# Side-chain choices in a minibinder for an OsmC peroxiredoxin

The target is an OsmC family peroxiredoxin from Streptomyces. Its binding site is formed mainly by two helical stretches, where hydrophobic side chains lie among charged ones.

Target sequence: MPTRKVHVHDNGRLARVIDAGPHGLLADEPDPIGTDTGPTPVELLLAGLGACTSMTVRMYAERKGWDLTGIEVSARTAGRDGSRERIVKEVELSGRLDQQQLDGLAAIADLCPVQRMLGDTVDVRTHVTVRPAAVAAV

The starting design is a helical minibinder of 71 residues: SNALYQRYLDLVVEFALAERAGDKAAARRAKRKMRRVARKIQAAGPDTESGKLLQEFGAYNPQYFDFILND

Predicted structure:
């Protein structure tokens, strides 16, 4: 499926209305620069990166038939390392996965196409953890 | 048989591990192997099990894993 065109409309000061195909989104900046009516542009980039990471890991695990029962992703900026902006992704996995599968999924998380579009201009660091197994019901 | 498709998926993780390790030579080797396997799948035809699976993988979400096939 081709990527749908994204339209960004003026909405006074820094508030923006975004049309991504049939889907509506908002963007703004926090007070006092903006009016805090939506995520910042950086937060939207982080959301796209996190969603892409989550989907990439999920799709690979499904194709391999691996027991990935849950995935949670957070992403944040973490300052600069020289000329490069740093982004940290935290990926929490749930399911019956062995260490080779976990290491593989951690590496797969870095193949998401949004991250690859950023290239070498951004230092993206991915940390993967496993949610502790719930005590089995007896 | 989907053996070629499963080999393609294994090579995807081999490539991913090499890139995470910063091993550019290993990443290039894995990428070459992926292209070779993809060409074998494509040459076998779209109606084979591996051909259908590779096509569905690419057509379903081309932006996620398509970068290797379109180099």

All structures and changes in binding described here are computed predictions, and none has been checked by measurement. Each design is made from, and compared with, the best one so far, called the reference.

## Helix 1 and the hydrophobic surface

What happens with p.Ala16Leu, which enlarges a binder alanine resting against target Ala107, Ile108 and Leu111?

Prediction: The design is far inferior by the score, and Ala16 stays. The complex cannot be modelled with confidence, so the new contacts are unknown. Leucine is probably too large for the space that alanine occupies.

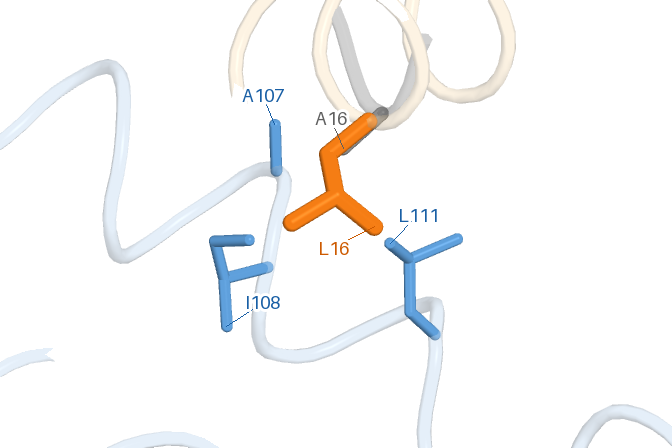
The p.Ala16Leu variant is laid onto the reference pose beside target Ala107, Ile108 and Leu111, with the old side chain gray, the new one orange and target residues blue. Here and below, any dashes link polar atoms that lie close in one sampled model; the text follows the consensus of the predictions, so the two can differ.

How does p.Val13Leu fare, one turn away, where the binder's valine lies against target Gly104?

Prediction: It is predicted to boost binding greatly and becomes the reference. Leu13 still covers Gly104 and also reaches target Ile108. Glycine has no side chain, so it likely leaves room that the longer leucine fills. Elsewhere, binder Tyr5 and Gln6 gain contacts with target Arg63, while binder Phe67 loosens from target Arg116.

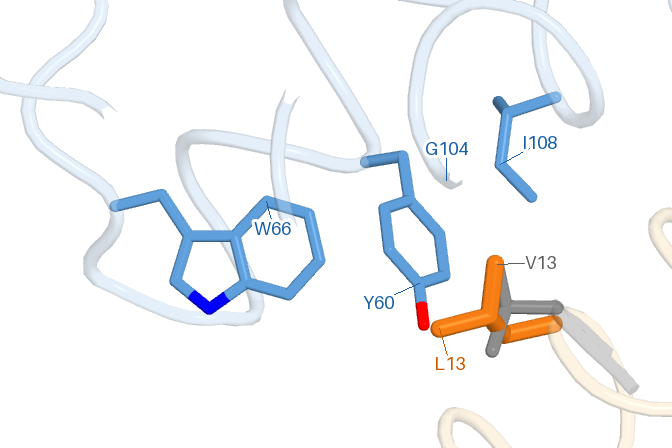
The substitution p.Val13Leu is shown with target Tyr60, Trp66, Gly104 and Ile108.

What follows from p.Val12Leu/p.Leu17Val/p.Phe67Glu, when binder Val12 touches target Tyr60, Leu17 rests on target Ala107, and Phe67 only grazes target Arg116?

Prediction: The design is superior by the score, and all three substitutions are carried forward. Leu12 spans target Tyr60, Ile108 and Leu111, Val17 hardly reaches Ala107, and Glu67 forms a salt bridge with Arg116. Broader hydrophobic packing and the new charge pair could each help, but this design cannot separate them.

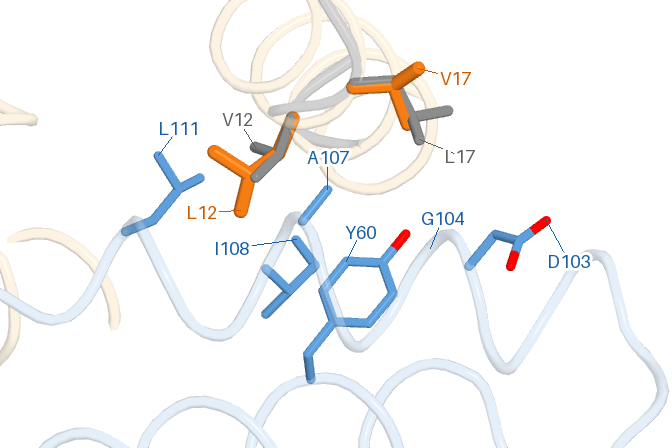
The substitutions p.Val12Leu/p.Leu17Val appear with target Tyr60, Ala107, Ile108 and Leu111.

## Polar contacts from helices 1 and 3

What does p.Gln6Tyr do, given that the binder's glutamine hydrogen-bonds to target Lys64 and to the backbone of target Arg63?

Prediction: It is predicted to diminish binding, so Gln6 remains. Tyrosine keeps the backbone bond but loses the one to Lys64. The flexible amide seems better shaped than a rigid ring to serve both partners.

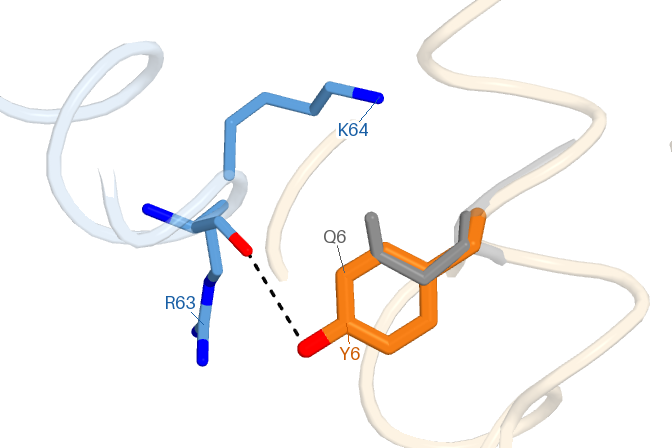
Target Arg63 and Lys64 are drawn beside p.Gln6Tyr.

Binder Tyr60 lies against target Thr56, Met59 and Pro113, and hydrogen-bonds to the Thr56 side chain and the backbones of target Cys52 and Thr56. What is the effect of p.Tyr60Glu?

Prediction: The design is inferior by the score and is set aside. Glutamate pairs with target Arg63 but gives up all the tyrosine's contacts, and binder Leu12 loses target Ile108. A salt bridge apparently cannot replace a ring that combines packing with hydrogen bonding.

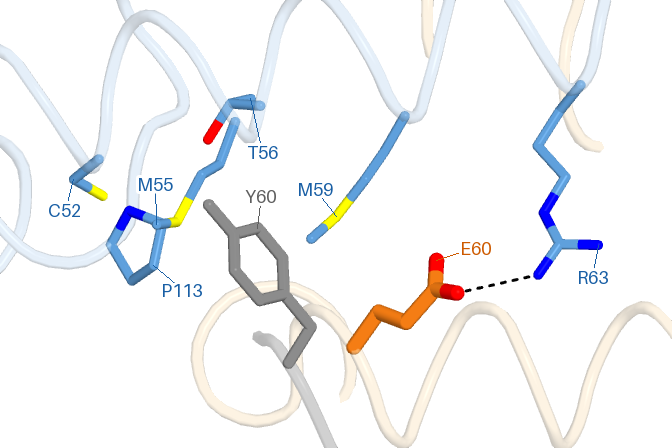
The binder's p.Tyr60Glu is shown among target Cys52, Thr56, Met59, Arg63 and Pro113.

Binder Arg20 rests on target Ala106 and Ala107, forms a salt bridge with target Asp110 and hydrogen-bonds to the backbone of target Thr126. How does p.Arg20Met compare?

Prediction: It is predicted to diminish binding sharply, and Arg20 is retained. Methionine covers both alanines but makes neither polar contact. Since the packing survives, the loss points to arginine's charged tip as the important part.

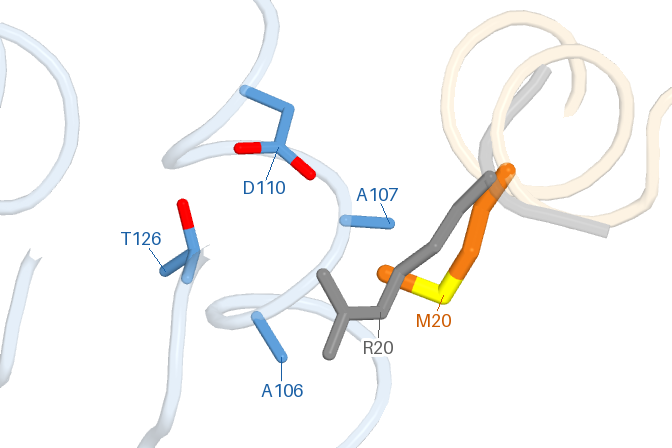
The substitution p.Arg20Met appears with target Ala106, Ala107, Asp110 and Thr126.

## Helix 4 and the loop before it

In the current reference, binder Tyr64 sits against target Leu111 and Arg116. What comes of p.Tyr64Leu?

Prediction: It is predicted to boost binding, and this design is the new reference. Leu64 touches the same residues, while binder Asn61 gains a hydrogen bond to the backbone of Leu111. The smaller side chain may let this region settle more comfortably against the target.

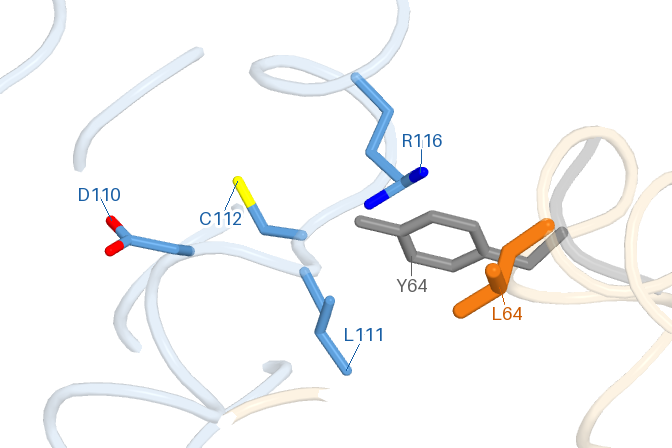
Target Asp110, Leu111, Cys112 and Arg116 are drawn around p.Tyr64Leu.

What if p.Gln63Asp places a negative charge where the binder's glutamine leans on target Arg116?

Prediction: The design is about level by the score, so Gln63 stays. Asp63 forms a salt bridge with Arg116, but binder Glu19 loses its own bridge to that arginine. One charge pair probably just replaces another.

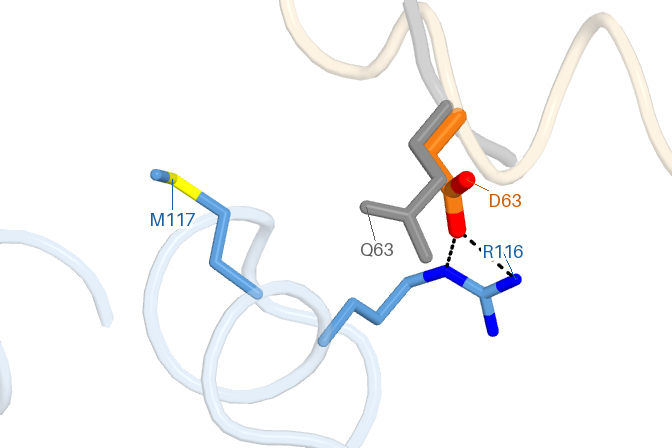
The substitution p.Gln63Asp is shown with target Arg116 and Met117.

In the binder's loop, Asn61 touches target Pro113 and hydrogen-bonds to the backbone of target Leu111. What does p.Asn61Gly change?

Prediction: Predicted binding is essentially unchanged, and the reference stands. Glycine loses the hydrogen bond and only brushes Pro113, and binder Leu64 slips off Leu111. These contacts seem to add little net benefit, which also cautions against crediting the Asn61 bond for the gain from p.Tyr64Leu.

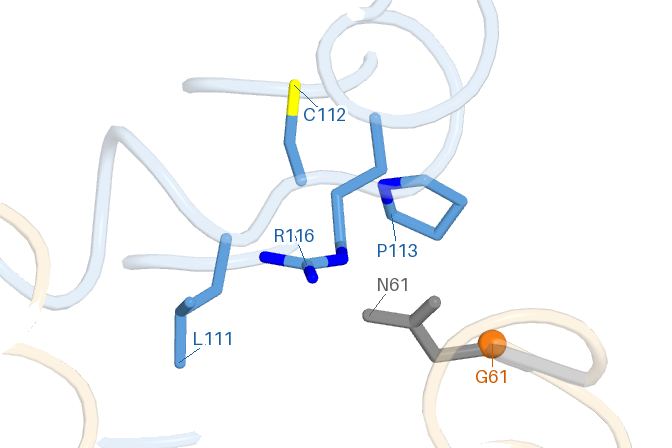
The substitution p.Asn61Gly appears beside target Leu111, Cys112, Pro113 and Arg116.

## Around the rim and the outer surface

Binder Val17 makes only glancing contact with target Ala107. How does p.Val17Leu, a return to the starting residue, fare?

Prediction: The two designs are comparable by the score, and Val17 is kept. Leucine restores the packing on Ala107, so that contact appears to matter little.

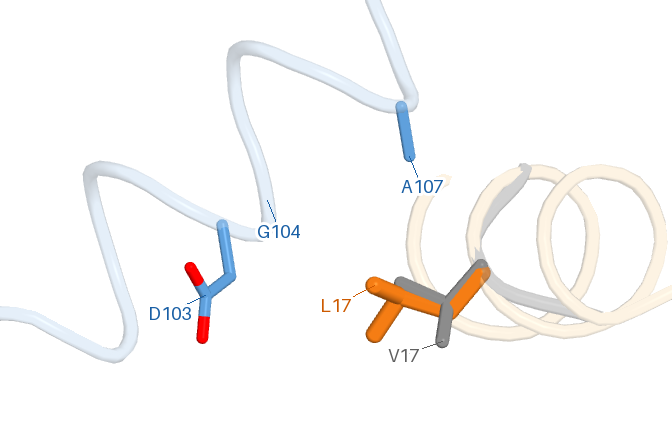
Target Asp103, Gly104 and Ala107 accompany p.Val17Leu.

Binder Ala44 and Ser50 have no lasting contact with the target, while Asn61 meets target Leu111 and Pro113. What results from p.Ala44Leu/p.Ser50Asp/p.Asn61Ser?

Prediction: Binding is expected to stay about the same, and none of the substitutions is adopted. Leu44 and Asp50 find no steady partner, Ser61 only skims Leu111 and Pro113, and binder Leu64 again loses Leu111. This fits a tolerant loop position, although opposing effects could cancel.

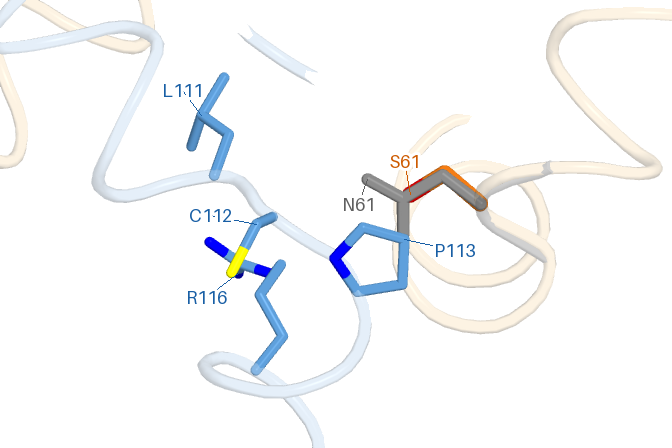
The substitution p.Asn61Ser is drawn with target Leu111, Cys112, Pro113 and Arg116.

Binder Leu9 nestles among target Tyr60, Arg63 and Lys64, and its backbone hydrogen-bonds to that tyrosine. What happens with p.Leu9Tyr?

Prediction: It is predicted to diminish binding, so Leu9 remains. Tyr9 keeps those contacts and adds a hydrogen bond to the backbone of target Met59. However, binder Gln6 loses its bonds to Arg63 and Lys64, and binder Glu56 loses its salt bridge to Arg63. The larger ring likely costs its neighbours more than it contributes.

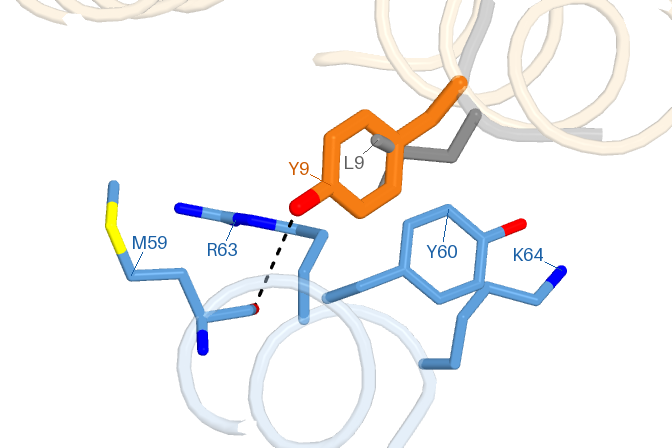
Target Met59, Tyr60, Arg63 and Lys64 are shown around p.Leu9Tyr.

What is the effect of p.Glu56Leu, where the binder's glutamate forms a salt bridge with target Arg63?

Prediction: The design is roughly equal by the score, and Glu56 stays. Leucine makes no stable contact with the target. The lost bridge may be worth little because water competes well for exposed charges.

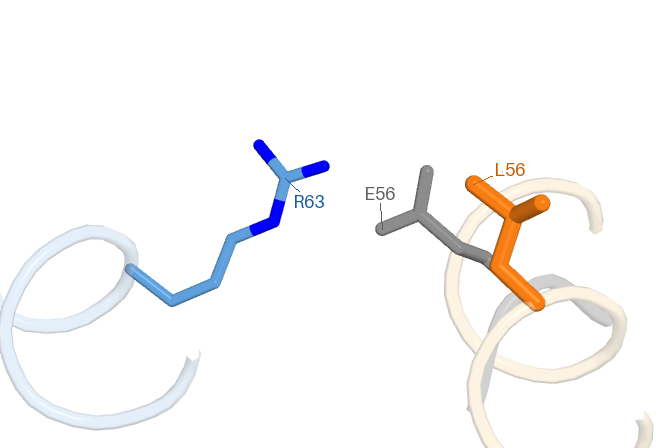
The substitution p.Glu56Leu appears with target Arg63.

What about p.Ser1Asp, at a binder terminus that has no steady contact with the target?

Prediction: Modelled binding hardly moves, and the reference keeps Ser1. Aspartate finds no partner either, presumably because it lies too far from the site.

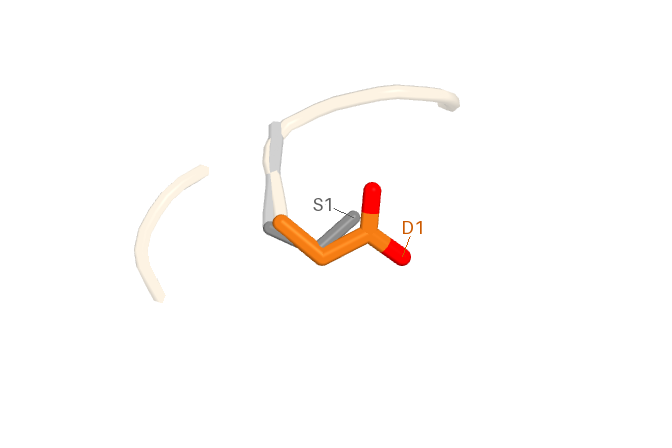
The substitution p.Ser1Asp is shown with no target residue near enough to draw.

## Across the two helical stretches

Binder Leu12 spans target Tyr60, Ile108 and Leu111, and binder Leu64 meets target Leu111 and Arg116. The binder's own Tyr60 engages target Cys52, Thr56, Met59 and Pro113. How does p.Leu12Ile/p.Tyr60Arg/p.Leu64Ala compare?

Prediction: The design is far inferior by the score and is dropped. Ile12 touches only target Tyr60, and Ala64 trades the leucine's partners for Pro113. Arg60 retains Met59 but loses the hydrogen bonds and brings a positive charge close to target Arg63. Reduced packing, lost bonds and repulsion may all contribute, and no single substitution can be blamed.

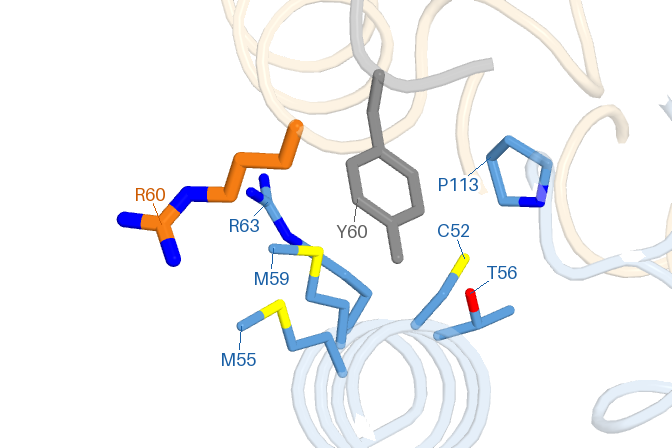
The binder's p.Tyr60Arg is drawn among target Cys52, Thr56, Met59, Arg63 and Pro113.

What does p.Glu67Ala do, given the salt bridge between this binder glutamate and target Arg116?

Prediction: Binding is predicted to remain much the same, and Glu67 is retained. Alanine has no lasting target contact. The bridge seems dispensable, perhaps because binder Glu19 also pairs with Arg116.

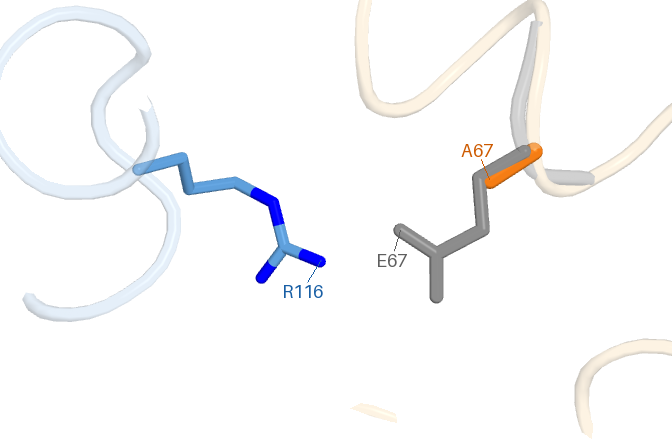
Target Arg116 is shown beside p.Glu67Ala.

Binder Leu12 lies on target Tyr60, Ile108 and Leu111, Ala16 on target Ala107, Ile108 and Leu111, and Asn61 contacts target Leu111 and Pro113. What follows from p.Leu12Met/p.Ala16Ser/p.Asn61Val?

Prediction: The combination is predicted to diminish binding and is not kept. Met12 and Ser16 preserve the same partners, Val61 keeps Pro113 but loses the bond to Leu111, and binder Gln63 leaves target Arg116. The contacts do not clearly explain the decline, since other designs lose the Leu111 bond without penalty. A serine hydroxyl in hydrophobic surroundings or methionine's flexibility could be costly, but neither is tested alone.

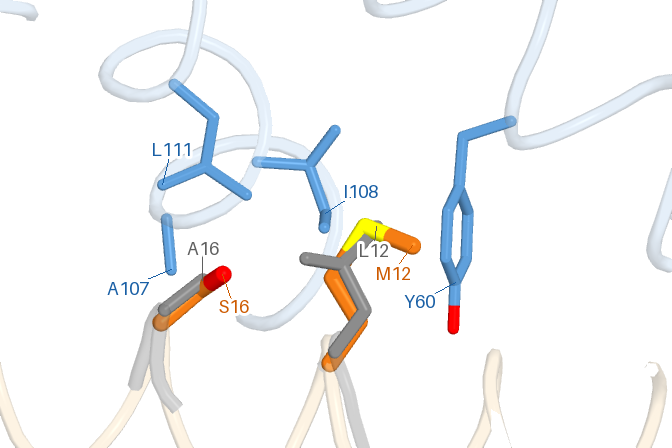
The substitutions p.Leu12Met/p.Ala16Ser appear with target Tyr60, Ala107, Ile108 and Leu111.

## The whole interface

The best design overall is p.Val12Leu/p.Val13Leu/p.Leu17Val/p.Tyr64Leu/p.Phe67Glu. It is far superior to the start by the score, and its interface is modelled with confidence.

Final sequence: SNALYQRYLDLLLEFAVAERAGDKAAARRAKRKMRRVARKIQAAGPDTESGKLLQEFGAYNPQLFDEILND

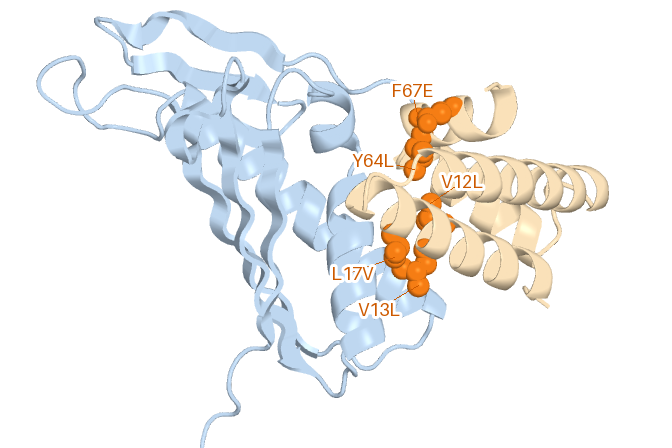
The final complex shows the target in pale blue and the binder in pale orange, with side chains that differ from the start as orange spheres.

The predictions favor a closely fitted hydrophobic face on binder helix 1. Leucine suits position 13, over target Gly104 and Ile108, while position 16 does best with a small alanine. Leu12 links the target's two helical stretches and probably helps, since changes at 17 and 67 have little effect, although it is never tested alone. Leucine is also preferred to tyrosine at binder positions 9 and 64.

The favored polar contacts come from binder Arg20 at target Asp110 and Thr126, binder Gln6 at target Arg63 and Lys64, and binder Tyr60 at target Cys52 and Thr56. Binder positions 1, 17, 56, 61, 63 and 67 each tolerate the single substitution tried.

The predictions argue against bulk at binder position 16, loss of the charged tip at 20, and a charged replacement for the ring at 60. They also give little reason to add a salt bridge or hydrogen bond that displaces contacts already in place.